Side-chain swaps in a nanobody against PTS sugar transporter subunit IIA

The target was PTS sugar transporter subunit IIA from Bacillota.

Target sequence: MFELFKKSKKVDMNIYSPVDGYCEAITKCSDGVFSSKMMGDGFLIQPTENIIKSTCDGEIQMIFPSKHAVGIKMKDGLEVMIHIGIDTVKLNGQGFKQLIKPNTKVQIGTPLIELDMDYLQSQDIDLSVIVVMSNEVNGSYQIENLNKKVEAGMRIIKRE

Starting nanobody, numbered sequentially along the chain: EVQLVESGGGLVQAGDSLRLSCTASGRIFSFSAMAWFRQAPGKEREFVSVIGWSGGSTDYADSVRGRFSISADSAKNTVYLQMNSLKPEDTAVYYCAVILLPYYRGGTYRGEKYHWGQGTQVTVSS

The predicted pose of the binder on its target:
């Protein structure tokens, strides 16, 4: 029996931009619940594209009935929430098209929600896409690429 | 399904302190807030205090700020409300709530979905 049959596989535990746009610190959010980090630390993207994609490898835990928010659980138990726009629950799902089923494994870049940008822009709403680490983070992390233009799949949170 | 049980209410004198507890059975999602509301006779239910379940940030109604303190013990699935310097106007039924996807609007915290406790009576005599 050969003594060397194990292989090491790194699991990417970082968190990436869900959409093309302008990246800002979570403290710039117009909603005090998010800007106070009541829901956790994170970032926001002012989107320039209409497909919201997974920020991480994991499993879809929940897609909210209004389709404005998605919860993803990573392998280490970190829960990431993607919240699309401010006060968008009031739209009752209008302007959001679900592209993925709950309890589905996803990877960075998997399409989740399609936005009707014309409709949403007509509603005089803040369309900031908010990403938060909504439970306790194992280990340290750094938030990168703030205050610049980013593309979907660009790393924003480096986890150690 | 989350079920909430409040305890710790009672009759106290003005100036006294009282500590309320609310224990949840079932899973509380990390994107939740735990909150206290109260309802005096003939009045609408009003916001008292809130804490982010995982983030720990807190907020208070102006009428209780500096006197009340909210805290959580996630290991026990429990939230507390420490009420100091109680006044007769604090007399109410106090309700614990879990608020899923909370937001602030109209002077209060609202959400996608609520789970409410049955309430506990606090009576402050002068």
């Amino acid at each position: 029996m050969f003594e060397l049959f194990k292989k090491s596989k790194k699991v990417d535990m970082n968190i990436y931009s869900p959409v093309d746009g302008y990246c800002e610190a979570i403290t710039k959010c117009s909603d005090g619940v998010f800007s106070s980090k009541m829901m956790g630390d994170g970032f926001l993207i002012q989107p320039t594209e209409n497909i919201i994609k997974s920020t991480c490898d994991g499993e879809i835990q929940m897609i909210f009935p209004s389709k404005h928010a998605v919860g993803i659980k990573m392998k280490d138990g970190l829960e990431v929430m993607i919240h699309i726009g401010i006060d968008t629950v009031k739209l009752n799902g209008q302007g959001f098209k679900q592209l993925i089923k709950p309890n589905t494994k996803v990877q960075i870049g998997t399409p989740l929600i399609e936005l009707d940008m014309d409709y949403l822009q007509s509603q005089d709403i803040d369309l900031s896409v908010i990403v938060v680490m909504s439970n306790e983070v194992n280990g340290s992390y750094q938030i990168e690429n703030l205050n610049k233009k980013v593309e979907a799949g660009m790393r924003i949170i480096k986890r150690e | 399904e989350v079920q909430l049980v409040e305890s710790g209410g009672g009759l106290v004198q003005a100036g006294d302190s009282l500590r309320l507890s609310c224990t949840a059975s079932g899973r509380i999602f990390s994107f939740s807030a735990m909150a206290w509301f109260r309802q005096a006779p003939g009045k609408e239910r009003e916001f008292v205090s809130v804490i982010g379940w995982s983030g720990g940030s807190t907020d208070y109604a102006d009428s209780v700020r500096g006197r009340f303190s909210i805290s959580a013990d996630s290991a026990k699935n429990t939230v507390y409300l420490q009420m100091n310097s109680l006044k007769p106007e604090d007399t109410a039924v106090y309700y614990c709530a879990v608020i899923l996807l909370p937001y602030y609007r109209g002077g209060t915290y609202r959400g996608e979905k609520y789970h409410w406790g049955q309430g506990t009576q606090v009576t402050v005599s002068s």

All structures and binding effects described here came from a prediction model, and none was measured in a laboratory.

Variant 1. Ser30Asp replaced a serine in the binder's CDR1 loop that hydrogen-bonded to target Glu79 and Ser134 and lay against Asn135. The variant scored far below the starting design and was dropped. No reliable complex was predicted, possibly because the swap brought a negative charge up to Glu79.

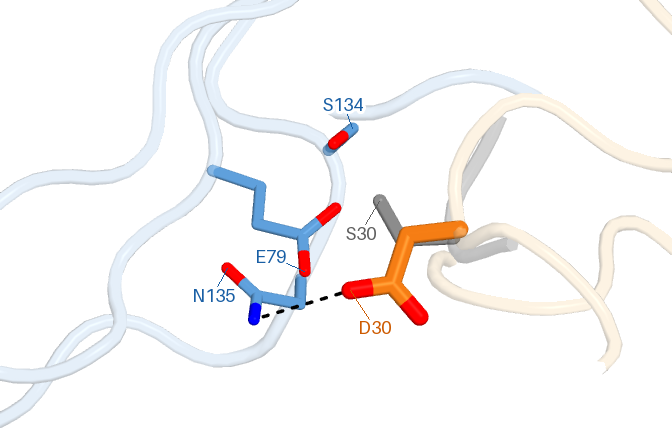
Ser30Asp beside target Glu79, Ser134 and Asn135, with the old side chain gray, the new one orange and target residues blue. In every panel, a dashed line is a polar contact in that particular model; only those that persist from model to model count as bonds in the text.

Variant 2. Ser30Thr, Phe31Val and Ser32Phe were made together. Binder Ser30 bonded to target Glu79 and Ser134, Phe31 rested on target Met62, Phe64 and Met81, and Ser32 grazed target Met39. Computed binding went down sharply, and the starting design was kept. The binder's position was too uncertain to show which swap did the damage.

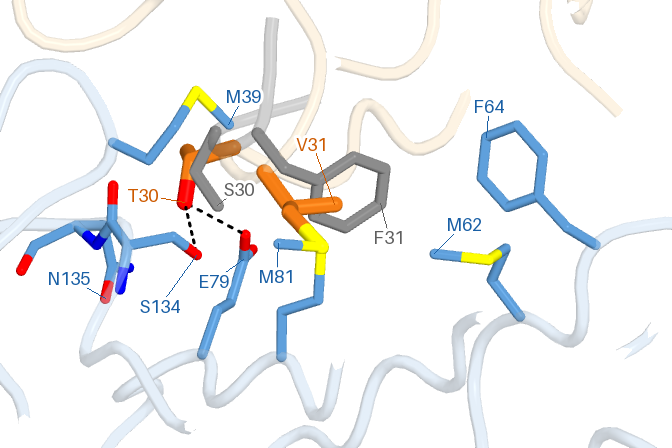
Ser30Thr and Phe31Val with target Met62, Phe64, Glu79, Met81 and Ser134.

Variant 3. Trp53Arg and Ser57Lys in CDR2 were combined with Lys113Tyr in CDR3. Of the old residues, only Ser57 had steady contacts, with target Met38 and the backbone of Ser36. The variant was predicted to bind more tightly and became the best design so far. Tyr113 lay against target Phe64 and Pro65, while target Met38 stayed in contact with Lys57 and was brushed by Arg53. Binder Glu112 gained a hydrogen bond to target His68, although it and Leu100 left target Phe64. An aromatic ring on a nonpolar patch may have helped, but no swap was tested alone.

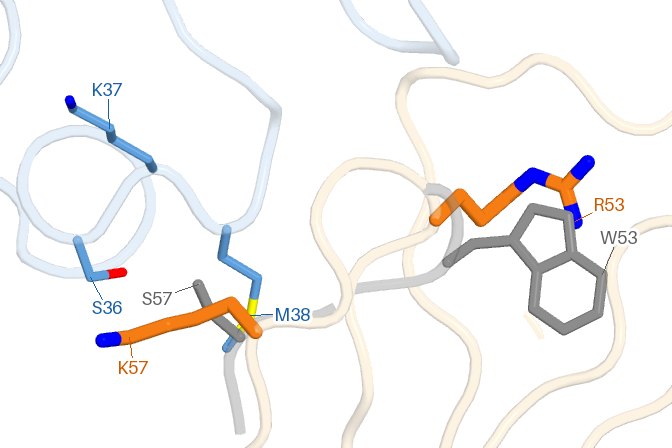
Ser57Lys and Trp53Arg near target Ser36, Lys37 and Met38.

Variant 4. The swaps were Arg27Asn, Gly52Met and Tyr113His. In the best design so far, Arg27 had no stable partner, Gly52 skimmed target Met38, and Tyr113 covered target Phe64 and Pro65. The result was a poorer predicted binder and was discarded. Asn27 and Met52 made only marginal contacts, and His113 retained just Pro65. Reduced nonpolar contact may have contributed, since binder Leu101 also lost target Ala69 and binder Tyr109 lost target Val33.

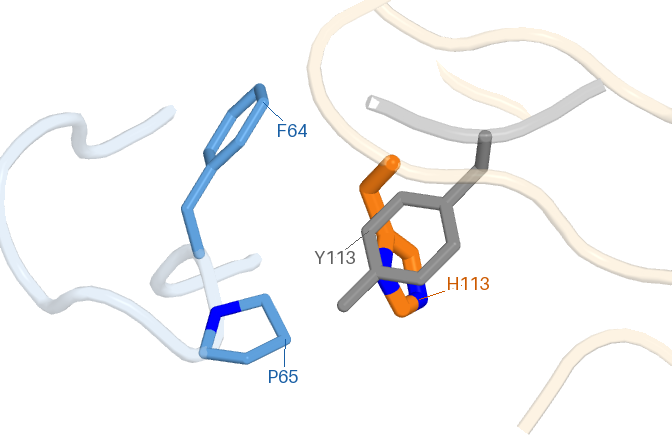
Tyr113His with target Phe64 and Pro65.

Variant 5. Tyr104Ile changed a CDR3 residue in slight contact with target Asp31 and Val33. The swap was predicted to be roughly neutral and was not adopted. Ile104 sat against target Gly32 and Val33 and hydrogen-bonded through its backbone to Asp31. These added contacts brought no evident advantage.

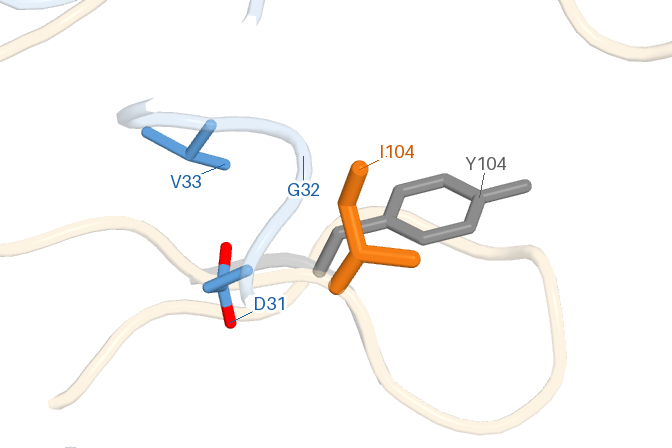
Tyr104Ile with target Asp31, Gly32 and Val33.

Variant 6. Ser54Gly, Leu101Gln and Tyr113Arg came next. Ser54 had touched target Asn135, Leu101 target Phe64, Ala69 and Met81, and Tyr113 target Phe64 and Pro65. The combination was predicted to be deleterious and was set aside. Gln101 stayed on Phe64 and formed hydrogen bonds to target His68 and His83, but Gly54 made only faint contacts, Arg113 had no steady ones, and binder Glu112 lost its bond to His68. These losses may have outweighed the new bonds.

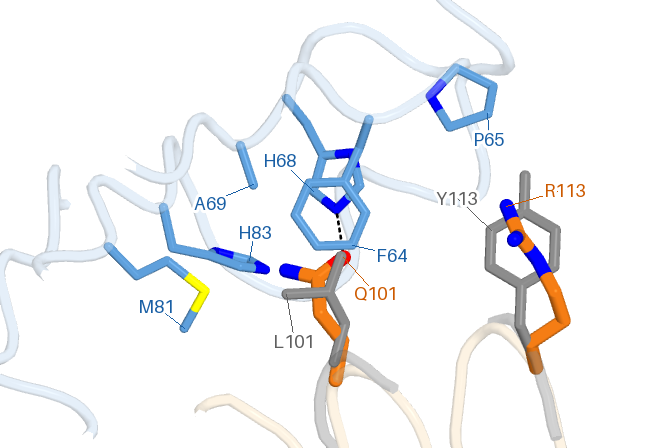
Leu101Gln and Tyr113Arg with target Phe64, Pro65, His68, Ala69, Met81 and His83.

Variant 7. Ser30Gln lengthened the binder residue that hydrogen-bonded to target Glu79 and Ser134. The variant was predicted to bind more weakly, so serine stayed. Gln30 leaned on Glu79 without making any of those bonds. Because glutamine is uncharged, this suggested that the site depended on the fit of a small hydroxyl side chain as well as on charge.

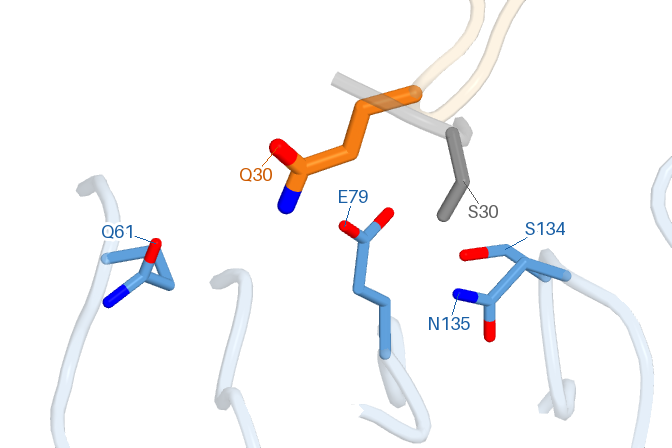
Ser30Gln with target Gln61, Glu79, Ser134 and Asn135.

Variant 8. Ala33Ile enlarged a CDR1 residue that had no consistent contact with the target. Computed binding went up, and the swap was carried forward. Ile33 reached target Met38, the backbone of binder Gly55 bonded to target Glu136, and binder Leu100 returned to target Phe64. The larger hydrophobic side chain probably filled space beside the methionine that alanine had left open.

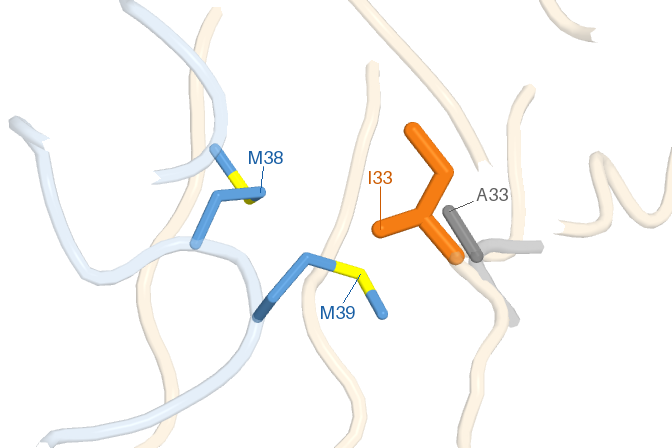
Ala33Ile beside target Met38 and Met39.

Variant 9. Phe31Ile, Leu101Pro and Tyr113Trp were introduced together. Binder Phe31 had been lodged among target Phe64, Gly71, Glu79, Met81 and Ser134, while Leu101 met target Phe64 and Tyr113 only just reached target Pro65. The variant scored below the best design so far and was not kept. All three new residues contacted Phe64, and binder Arg53 gained a salt bridge to Glu79. However, binder Ser30 lost hydrogen bonds to target Glu79 and Ser134, as did Ser54 to the backbone of target Asn135, which may have cost more than the new contacts supplied.

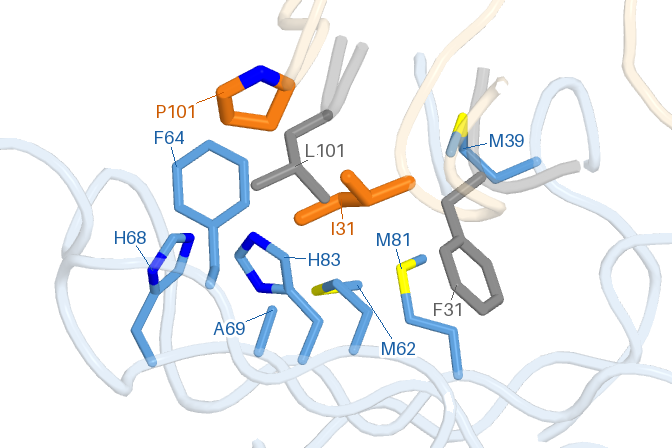
Phe31Ile and Leu101Pro with target Met62, Phe64, Ala69, Met81 and His83.

Variant 10. Ser30Asp was applied to the best design so far, in which the serine still bonded to target Glu79 and Ser134. The swap was predicted to be deleterious and was rejected. Asp30 lay close to Glu79 without the serine's hydrogen bonds, and binder Ser54 and Gly55 lost their bonds to target Asn135 and Glu136. Repulsion between the carboxylates was a likely cause, which a new salt bridge from binder Arg53 to Glu79 apparently did not offset.

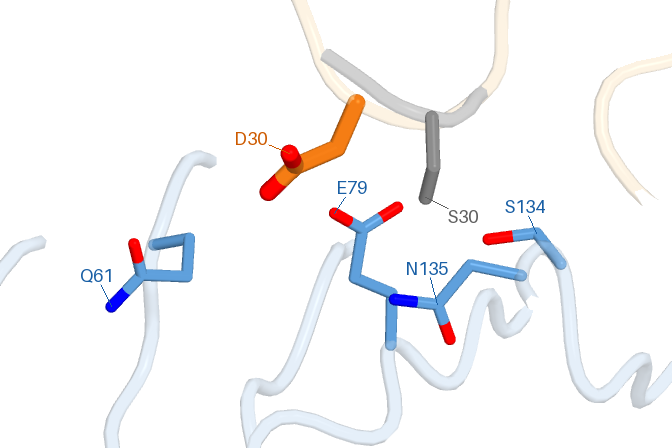
Ser30Asp with target Gln61, Glu79, Ser134 and Asn135.

Variant 11. Ser30Ala removed the hydroxyl that bonded to target Glu79 and Ser134, and Gly52Glu replaced a glycine at the edge of target Met38. This was a far poorer predicted binder, and neither swap was retained. The model gave no dependable placement. Either the missing hydroxyl or a bulky charge near the methionine could have been responsible.

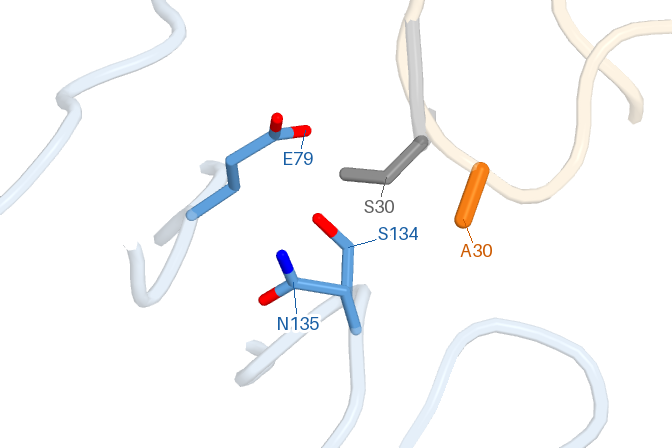
Ser30Ala with target Glu79, Ser134 and Asn135.

Variant 12. Leu101Glu and Pro102Ile altered adjacent CDR3 residues, the leucine resting on target Phe64 and the proline on target Val33 and Met39. The variant scored above the best design so far and replaced it. Glu101 hydrogen-bonded to target His68 and His83 and touched Val89, whereas Ile102 only brushed the proline's former partners. Binder Arg53 gained a salt bridge to target Glu79, while Ser30 lost its bond to target Ser134. A carboxylate is a good acceptor for histidine hydrogen bonds and plausibly contributed. However, the swaps were not separated, and glutamine had reached the same histidines in variant 6 without a net gain.

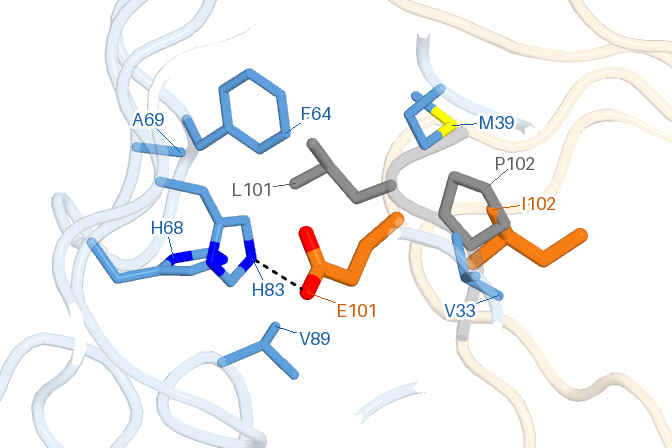
Leu101Glu and Pro102Ile with target Val33, Met39, Phe64, His68, His83 and Val89.

Variant 13. Tyr104Arg replaced a binder residue whose backbone now hydrogen-bonded to target Asp31. Computed binding went down, and tyrosine was kept. Arg104 lost that bond, formed no salt bridge with the aspartate and merely grazed target Val33. Since isoleucine had been tolerated, the position may suit a largely nonpolar side chain that lets the backbone approach Asp31.

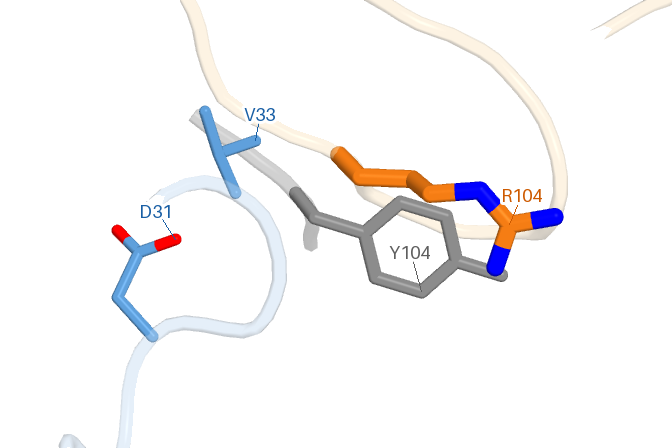
Tyr104Arg with target Asp31 and Val33.

Variant 14. Ser30Asp, Glu101Gly and Tyr104Ile each changed a hydrogen-bonding residue, with target partners Glu79, the His68 and His83 pair, and Asp31, respectively. The variant was predicted to bind much more weakly and was dropped. Asp30 faced the like charge of Glu79, Gly101 had no lasting contact, and Ile104 lay on target Val33. Binder Ile33 shifted from target Met38 to Met39, and binder Arg105 lost a salt bridge to target Asp87. Repulsion and the loss of the histidine bonds probably acted together.

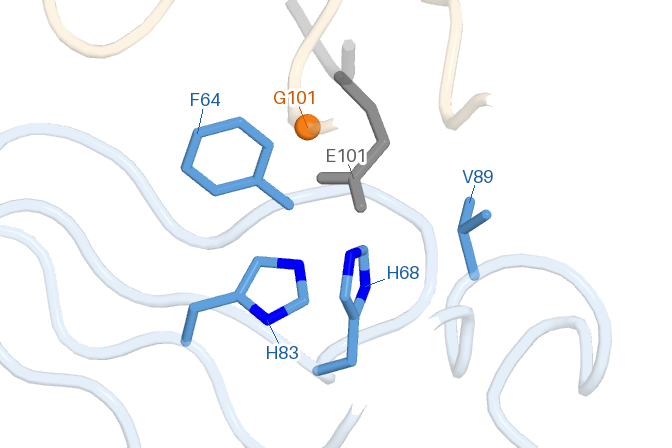
Glu101Gly with target Phe64, His68, His83 and Val89.

Variant 15. Ser30Asp and Tyr104Ile were combined with Ile102Pro. Ser30 had bonded to target Glu79 and Tyr104 to target Asp31, while Ile102 lightly touched target Val33 and Met39. The variant scored far below the best design so far, which was retained. No trustworthy pose was available to explain this. Asp30 was a suspect given its earlier results, so the restored proline could not be judged separately.

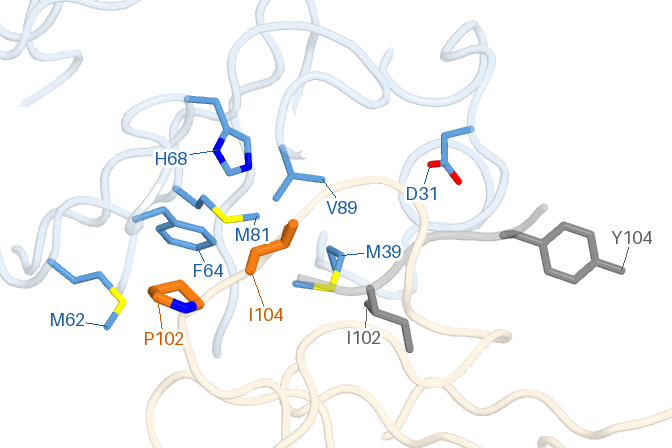
Tyr104Ile and Ile102Pro, laid onto the earlier design's pose, with target Asp31, Met39, Phe64, His68 and Val89.

The best design overall was variant 12, which carried Ala33Ile, Trp53Arg, Ser57Lys, Leu101Glu, Pro102Ile and Lys113Tyr. It had a confidently modelled interface and was predicted to bind far more tightly than the starting nanobody.

Final sequence: EVQLVESGGGLVQAGDSLRLSCTASGRIFSFSIMAWFRQAPGKEREFVSVIGRSGGKTDYADSVRGRFSISADSAKNTVYLQMNSLKPEDTAVYYCAVILEIYYRGGTYRGEYYHWGQGTQVTVSS

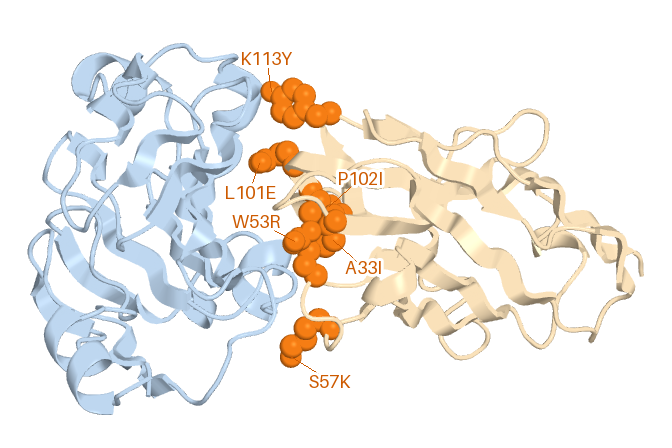
The final complex, with the target pale blue, the binder pale orange and side chains that differ from the start shown as orange spheres.

The predictions favored a binder that covered the target's nonpolar patches and paired with the polar groups between them. In CDR1, this meant a small hydroxyl at Ser30 for target Glu79 and a larger aliphatic side chain, Ile33, for target Met38. Ala33Ile was the only swap shown to improve computed binding on its own. The ring of binder Phe31 lay on a broad patch that included target Met62 and Met81, and both variants replacing it fared worse, although each carried other swaps.

In CDR2, the favored design placed Val50 and Lys57 on target Met38 and a positive charge, Arg53, at target Glu79. In CDR3, it offered the acceptor Glu101 to target His68 and His83, and Arg105 to target Asp31 and Asp87. Hydrophobic Leu100 covered target Met62 and Phe64, while aromatic Tyr113 lay on target Pro65 and Val89 and hydrogen-bonded to Ser66. These assignments rested on modelled contacts and combined swaps.

The predictions most consistently disfavored replacing binder Ser30, whether with an acid beside target Glu79 or with the longer glutamine. They also disfavored arginine at binder position 104 and, less conclusively, removing the side chain of Glu101 or exchanging Tyr113 for histidine, arginine or tryptophan.